Researcher: The target, a TIGR01777 family protein from Burkholderiales, offers a strand edge beside greasy helices and charged side chains. How can a 63-residue minibinder cover the nonpolar surface while satisfying the polar groups?

Target: MAELCSRWEAAAQSAVTSDMRQVVLRLGVVFGPGGALAPLLMPYRLGFGGRLGSGRQAVSWIHRDDVLALVAAALGDTAMHGTYNAVAPEPVNQSAFAATAGQILGRPVWFHIPAAPIRWLAGEMAELFVDGQRVVPARLASTAFAFRYPTLTSALRDLA

Starting binder: MDDFKLKAKIKNDEDLVLKVVDKFIEKMGKGGMFAAYEIVLEIDEKDDTVKVSIKVDDDDDDQ

Predicted structure:
Amino acid sequence: MAELCSRWEAAAQSAVTSDMRQVVLRLGVVFGPGGALAPLLMPYRLGFGGRLGSGRQAVSWIHRDDVLALVAAALGDTAMHGTYNAVAPEPVNQSAFAATAGQILGRPVWFHIPAAPIRWLAGEMAELFVDGQRVVPARLASTAFAFRYPTLTSALRDLA
Amino acid sequence: MDDFKLKAKIKNDEDLVLKVVDKFIEKMGKGGMFAAYEIVLEIDEKDDTVKVSIKVDDDDDDQ
């Protein structure tokens, strides 16, 4: 009975082998060349930038180079396991994103786009624009990983 | 539910892993601007290999 239970335990670990380490990186909006940032910045480049809904919704983002650095860190750091929020550590709401984008691009930010039209056009996807989930990289703080672009300003100066 | 899978050796192919992830990020940005994604790294410490999977992140917490 005990020996059979030991063999069952070994077989039950087939989904996670004894030498396997799993790292899950939950990505925020990845900012990089040719990525999601270009359409996000286009209204600001045209001078139509503004507050979406309340503007208080969180913008959970990460620079592309930091995503790549996190993958590299996960490959080399055997202490990393489980799920990590791959988002920049600076808390940014949509109003702060708008102000920063306007400042970096040298364009005014005067518009307010109410949540109702966005919800009507985007349906359930509207949560990405007007409801924004607050995500913080809490578990990354306990690792040796260091962000190259920890602030929205630093990222937009590089990418805008 | 996996959109992409790659198996590679870490010591010899880290650059390949990073290039593949980079190209996938570029492709996802063009097609899924506001979709939430997960990169799943399954690392075999004994073989020094990695399996990379990229999934669309679901709001449900039923992992």
């Amino acid at each position: 009975m005990a020996e059979l239970c030991s063999r069952w335990e070994a077989a039950a670990q087939s989904a996670v082998t004894s030498d396997m380490r799993q790292v899950v990186l939950r990505l925020g909006v990845v900012f990089g060349p040719g990525g999601a940032l270009a359409p996000l910045l286009m209204p600001y480049r045209l001078g139509f930038g503004g507050r979406l809904g309340s503007g208080r919704q969180a913008v959970s983002w990460i620079h592309r180079d930091d995503v790549l650095a996190l993958v590299a860190a996960a490959l080399g750091d055997t202490a990393m396991h489980g799920t990590y929020n791959a988002v920049a550590p600076e808390p940014v709401n949509q109003s702060a994103f708008a102000a920063t984008a306007g400042q970096i691009l040298g364009r005014p930010v005067w518009f307010h786009i109410p949540a109702a039209p966005i919800r009507w056009l985007a349906g359930e996807m509207a949560e990405l624009f007007v409801d924004g989930q607050r995500v913080v990289p809490a578990r990354l703080a306990s690792t040796a990983f260091a962000f190259r672009y920890p602030t929205l300003t630093s990222a937009l100066r590089d990418l805008a | 539910m996996d959109d992409f899978k790659l198996k590679a050796k870490i010591k010899n192919d880290e650059d390949l892993v990073l290039k593949v992830v980079d190209k996938f990020i570029e492709k996802m940005g063009k097609g899924g601007m506001f979709a939430a994604y997960e990169i799943v790294l399954e690392i075999d410490e004994k073989d020094d290999t990695v399996k990379v999977s990229i999934k669309v992140d679901d709001d449900d917490d039923d992992q």

Modeller: The structures and binding outcomes here are all computed predictions rather than measurements. The starting design pairs its second strand with that edge and lays a helix alongside.

Researcher: Take N12L/G29Q/V40T. In the binder, Asn12 has no steady contact, Gly29 skims the target around Gly35, and Val40 rests on target Gln22 and Val24.

Modeller: The modelled interface improves, making this the running best. Binder Gln29 hydrogen-bonds to target Arg64 and the Val30 backbone, Leu12 grazes target Leu75, and Thr40 keeps valine's partners. Glutamine's polar reach may help, though the substitutions are not tested separately.

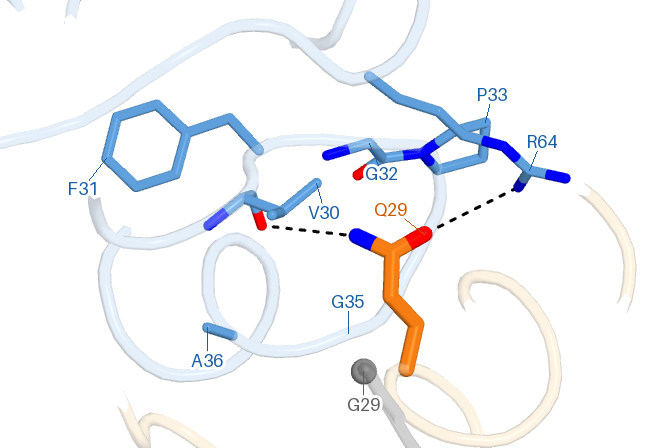
G29Q near target Val30, Gly35 and Arg64, with the old side chain gray, the new orange and target residues blue. Here and below, any dashes link polar atoms that lie close in one sampled model; some don't hold up in repeat predictions, and the text doesn't count them.

Researcher: Building on that, I39L/D60F? Binder strand residue Ile39 bonds to the target's Leu25 backbone and touches its Leu27; tail residue Asp60 has no regular partner.

Modeller: The calculation favors it, and both substitutions join the running best. Leu39 adds side-chain contact with target Leu25, while Phe60 settles against target Arg26, Leu27, Gly28, Ser60, Val87 and Val135. Both probably bury more nonpolar surface.

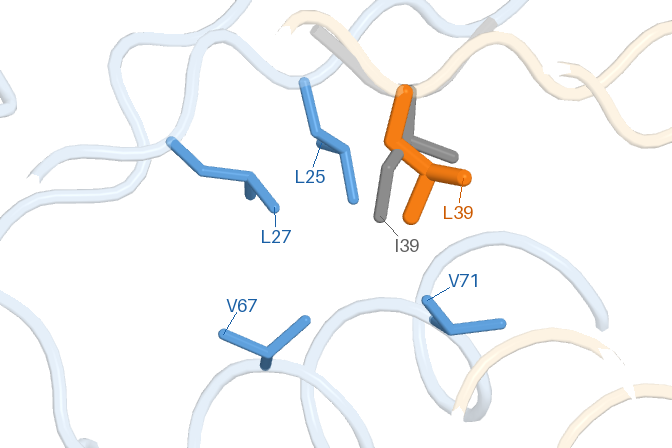
I39L among target Leu25, Leu27, Val67 and Val71.

Researcher: What about A36E/E45D/D61E? Binder Ala36 brushes target Leu27, Glu45 forms a salt bridge with target Arg21, and Asp61 skims target Gly132 and Gln133.

Modeller: The modelled interface is about as good, so the running best stays. Glu36 reaches target Gly28 and Val29, the shorter Asp45 loses the bridge, and Glu61 stays peripheral. These differences may be minor or may cancel.

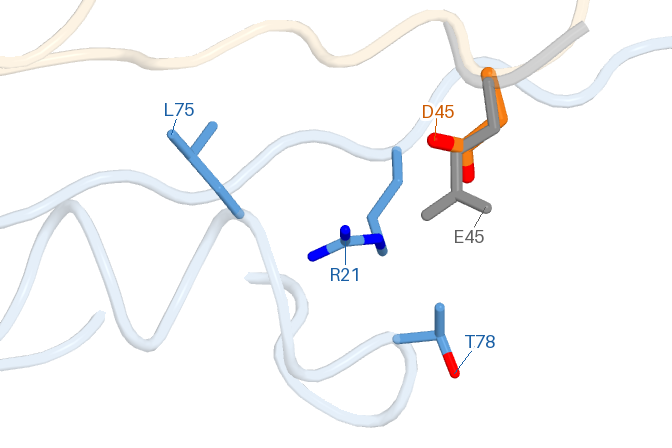
E45D with target Arg21, Leu75 and Thr78.

Researcher: And I25V/D57L/D59E? Binder Ile25 touches target Val30 and Val67; Asp57 pairs with target Arg26, to which the Asp59 backbone also bonds.

Modeller: Predicted binding holds level. Val25 loses target Val67, Leu57 merely leans on Arg26, and Glu59 loses contact. Binder Glu38 picks up a salt bridge to that arginine, perhaps compensating.

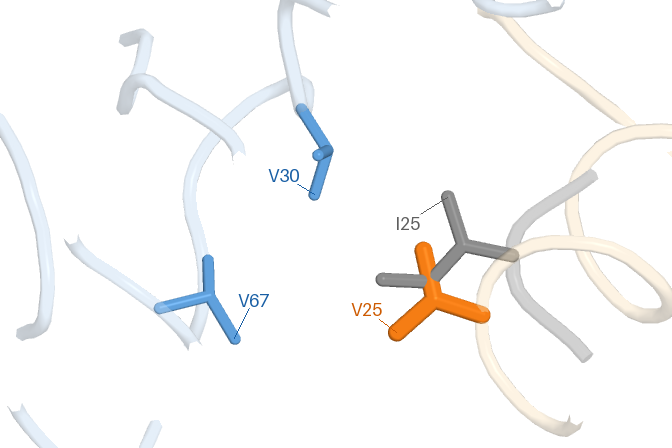
I25V beside target Val30 and Val67.

Researcher: Next is V17I/L39I/L41V. Binder Val17 meets target Leu75, Leu39 meets target Leu25 and Leu27, and Leu41 reaches target Val71.

Modeller: The modelled interface deteriorates sharply. Ile17 keeps its partner and the strand's backbone bonds persist, but Ile39 trades target Leu25 for Val71, which Val41 no longer reaches. Side chains branching close to the backbone may fill this groove less well than leucine.

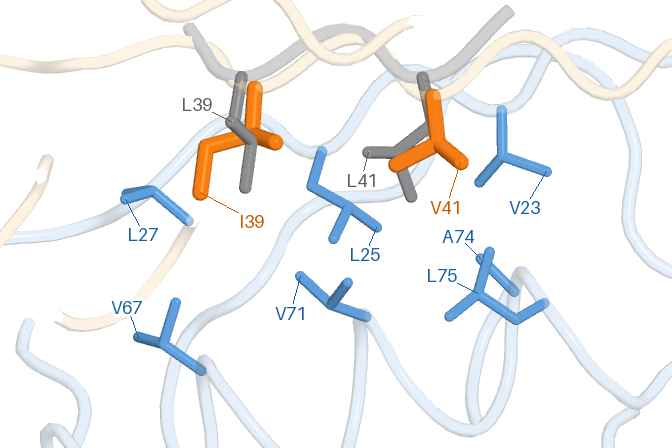
L39I/L41V with target Val23, Leu25, Leu27 and Val71.

Researcher: How does A36M/E38K/D61E fare? Binder Ala36 and Asp61 make only glancing contacts, and Glu38 lies on target Val24.

Modeller: The calculation has no real preference. Met36 reaches target Gly28 and Val29, Lys38 keeps target Val24, and Glu61 grazes target Gln133. Position 38 seems to accept either charge.

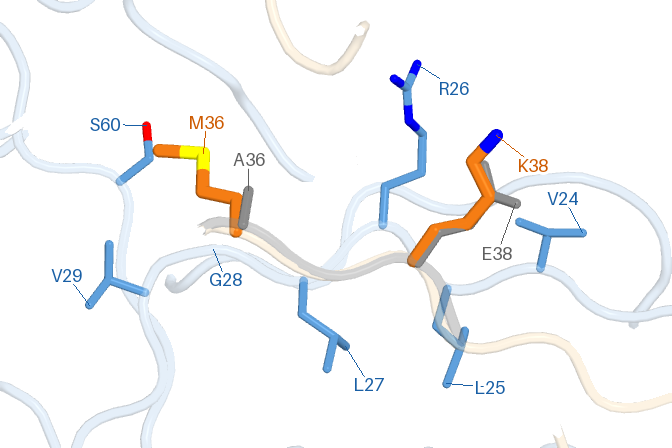
A36M/E38K along the target from Val24 to Val29.

Researcher: Consider L39I/I43V/D57K. Binder Leu39 touches target Leu25 and Leu27, Ile43 touches target Arg21 and Leu75, and Asp57 pairs with target Arg26.

Modeller: This variant is predicted to impair binding. Ile39 again loses side-chain contact with target Leu25, and Val43 falls short of Leu75. Lys57 bonds to the target's Leu27 backbone but puts positive charge beside its Arg26. Looser packing and repulsion could both contribute.

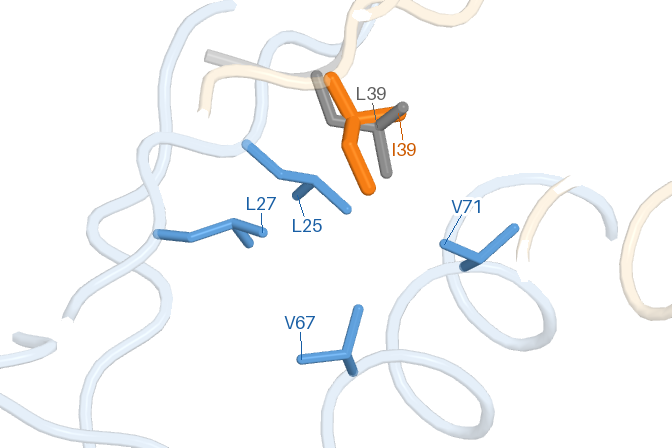
L39I among target Leu25, Leu27, Val67 and Val71.

Researcher: What happens with D22F/F60H? Binder Asp22 forms a salt bridge with target Arg64 and touches target Leu68; Phe60 covers the patch around target Val87.

Modeller: It is disfavored by the calculation. Phe22 touches the same neighbours without the charge pairing, and the smaller, more polar His60 finds no lasting contact. Either loss might be responsible.

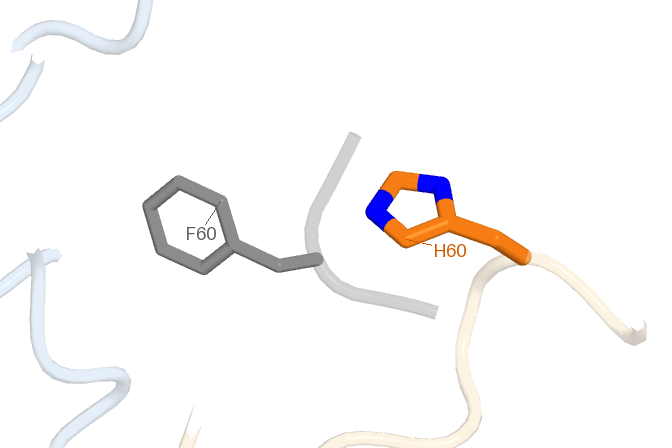
F60H, with the old binder laid onto the new pose and no target residue near enough to draw.

Researcher: Now V21T/M33P/E38I. Binder Val21 contacts target Leu68 and Val71, Met33 spans target Gly35, Ala36 and Pro39, and Glu38 contacts target Val24.

Modeller: There is little predicted change. Thr21 retains only target Leu68, binder Pro33 only target Ala36, and Ile38 just brushes the target strand. The contacts don't explain why these losses cost so little.

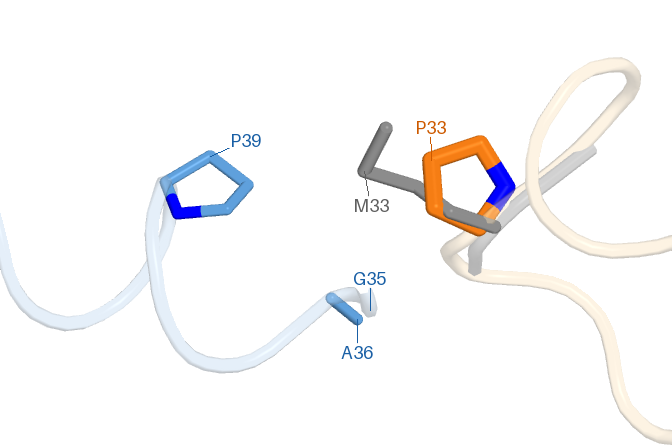
M33P beside target Gly35, Ala36 and Pro39.

Researcher: And L12E/L41N? Binder Leu12 grazes target Leu75, while Leu41 bonds to the target's Val23 backbone and sits against its Val71.

Modeller: Predicted binding is heavily impaired. Glu12 makes no stable contact. Asn41 adds a hydrogen bond to the Val23 backbone but abandons Val71, and the binder helix loses packing too. A polar amide probably suits this greasy groove poorly, although Glu12 may share the blame.

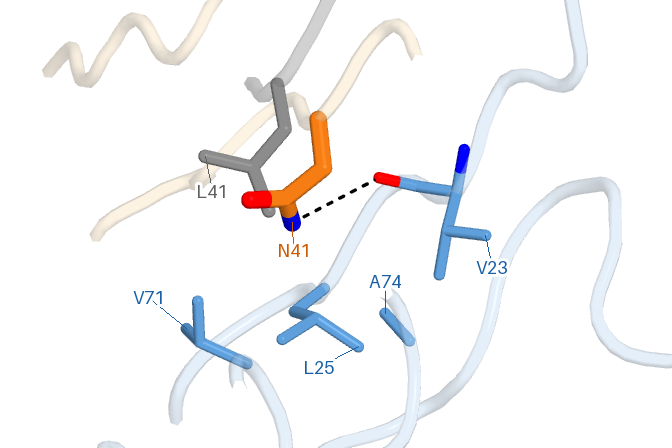
L41N with target Val23, Leu25, Val71 and Ala74.

Researcher: What of V17H/D22Y/F60V? Binder Val17 touches target Leu75, Asp22 pairs with target Arg64, and Phe60 lies across the target's Val87 patch.

Modeller: The calculation strongly disfavors it. His17 loses its partner, Tyr22 keeps only target Leu68, and Val60 scarcely reaches target Arg26. Removing two nonpolar anchors and a salt bridge together plausibly explains the drop.

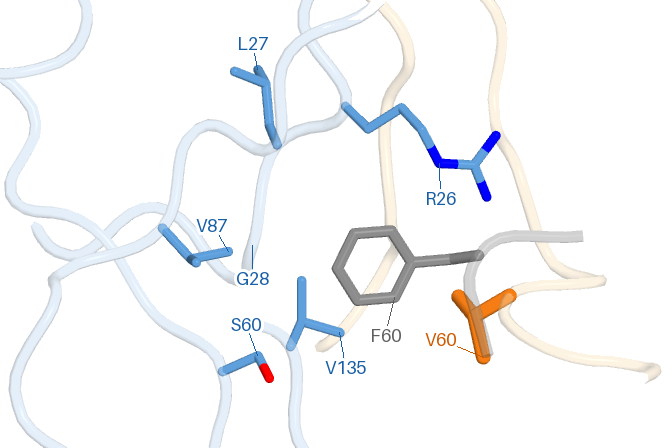
F60V with target Arg26, Leu27, Ser60, Val87 and Val135.

Researcher: Take V21T/D22E/M33P. Binder Val21 meets target Leu68 and Val71, Asp22 pairs with target Arg64, and Met33 covers target Gly35, Ala36 and Pro39.

Modeller: The modelled interface neither improves nor deteriorates appreciably. Thr21 and binder Pro33 give up target Val71 and Pro39 respectively, while Glu22 preserves the salt bridge. Either acid seems to serve there.

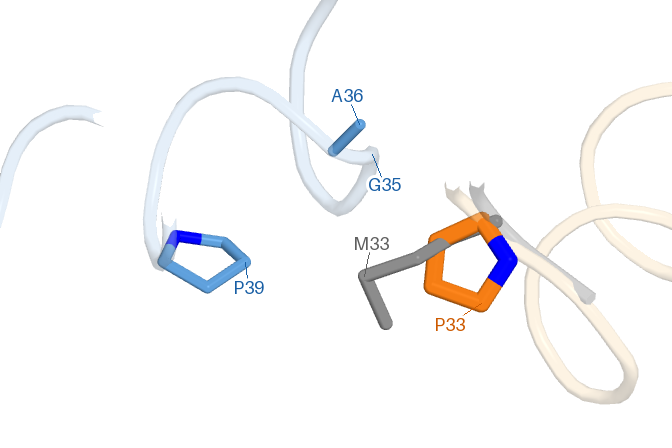
M33P near target Gly35, Ala36 and Pro39.

Researcher: How about G31N/D62H? Neither binder Gly31 nor Asp62 has a steady target contact.

Modeller: Predicted binding stays much the same. Neither replacement finds a partner, so these positions appear to lie outside the interface.

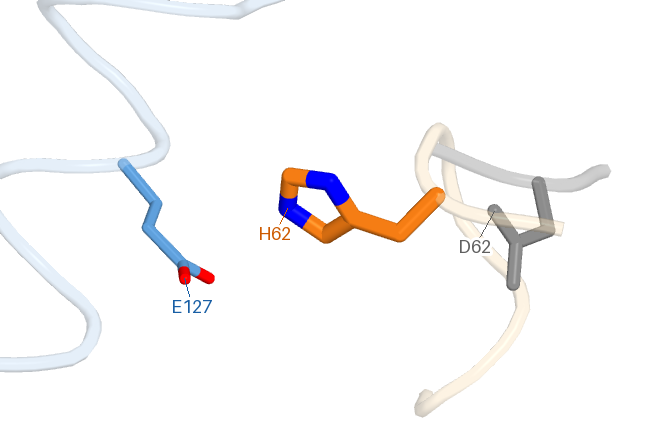
D62H with target Glu127.

Researcher: And V21T/M33P/E45K? Binder Val21 contacts target Leu68 and Val71, Met33 contacts the target from Gly35 to Pro39, and Glu45 pairs with target Arg21.

Modeller: The calculation rates it about even. Thr21 and binder Pro33 again touch less, and Lys45 only skims target Asp19 and Thr78. As with Asp45, the Arg21 bridge looks dispensable.

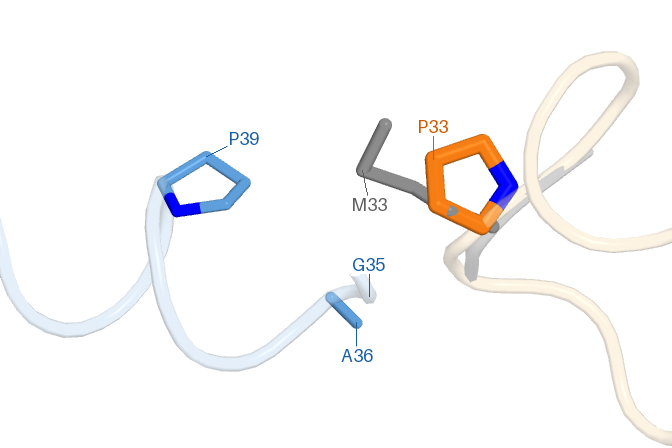
M33P with target Gly35, Ala36 and Pro39.

Researcher: What about A36G/E38I/E42D? Binder Ala36 brushes target Leu27, Glu38 rests on target Val24, and Glu42 skims target Met20, Arg21 and Gln22.

Modeller: The modelled interface is essentially no better or worse. Gly36 and Ile38 make light contact, and Asp42 hydrogen-bonds to target Gln22, a bond that may gain little over bonding to water.

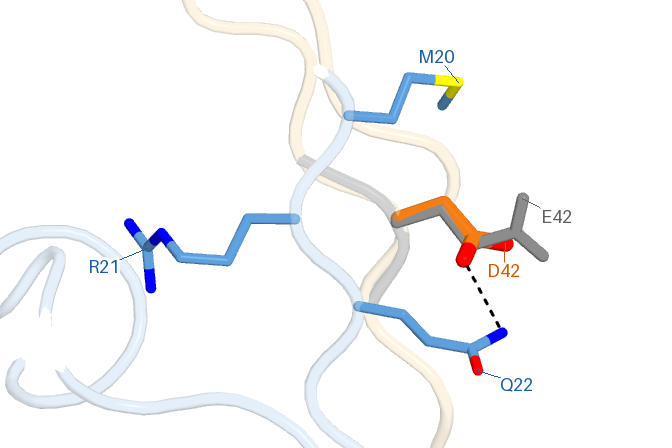
E42D near target Met20, Arg21 and Gln22, with the old binder laid onto the new pose.

Researcher: Then E42F/D59L/Q63R? Binder Glu42 skims the target around Gln22, the Asp59 backbone bonds to target Arg26, and Gln63 grazes that arginine.

Modeller: The modelled interface deteriorates. Phe42 gains target Met20 and Gln22, Leu59 moves to target Leu128, and Arg63 is unengaged. Binder Tyr37 and Leu39 both lose packing against target Leu27, which may outweigh the gains.

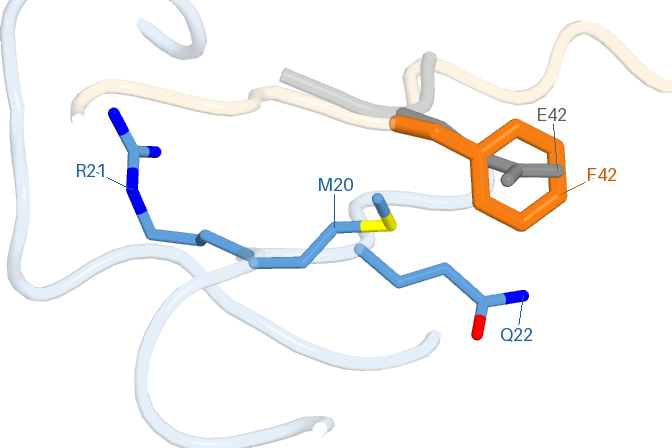
E42F beside target Met20, Arg21 and Gln22.

Researcher: Which design is best overall?

Modeller: The one carrying N12L/G29Q/I39L/V40T/D60F. The calculation favors it by a wide margin over the start, with a confidently modelled interface.

Final binder: MDDFKLKAKIKLDEDLVLKVVDKFIEKMQKGGMFAAYELTLEIDEKDDTVKVSIKVDDDFDDQ

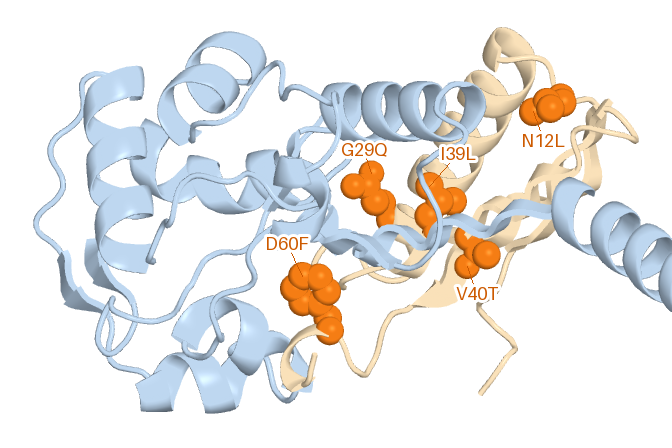
The final complex, with the target pale blue, the binder pale orange and side chains that differ from the start as orange spheres.

Researcher: So what does this target want from a binder?

Modeller: The predictions favor a strand whose residues 37, 39, 41 and 43 pair with the target backbone, with leucines at 39 and 41 and isoleucine at 43 filling the neighbouring groove. They favor nonpolar helix residues, such as Val17 and Leu18, against target Val71 and Leu75, an acid at 22 facing target Arg64, and glutamine at 29 reaching the target's Val30 backbone. Binder Phe60 covers the target's Val87 patch, and Phe34, never varied, covers target Leu40, Leu128 and Phe129. Binder positions 21, 33, 36, 38 and 45 look tolerant.

Since substitutions come in groups, individual roles remain inferences. The predictions argue against shorter or polar side chains at binder positions 17, 41 and 60, isoleucine at 39, aromatics at 22, and positive charge at 57 beside target Arg26.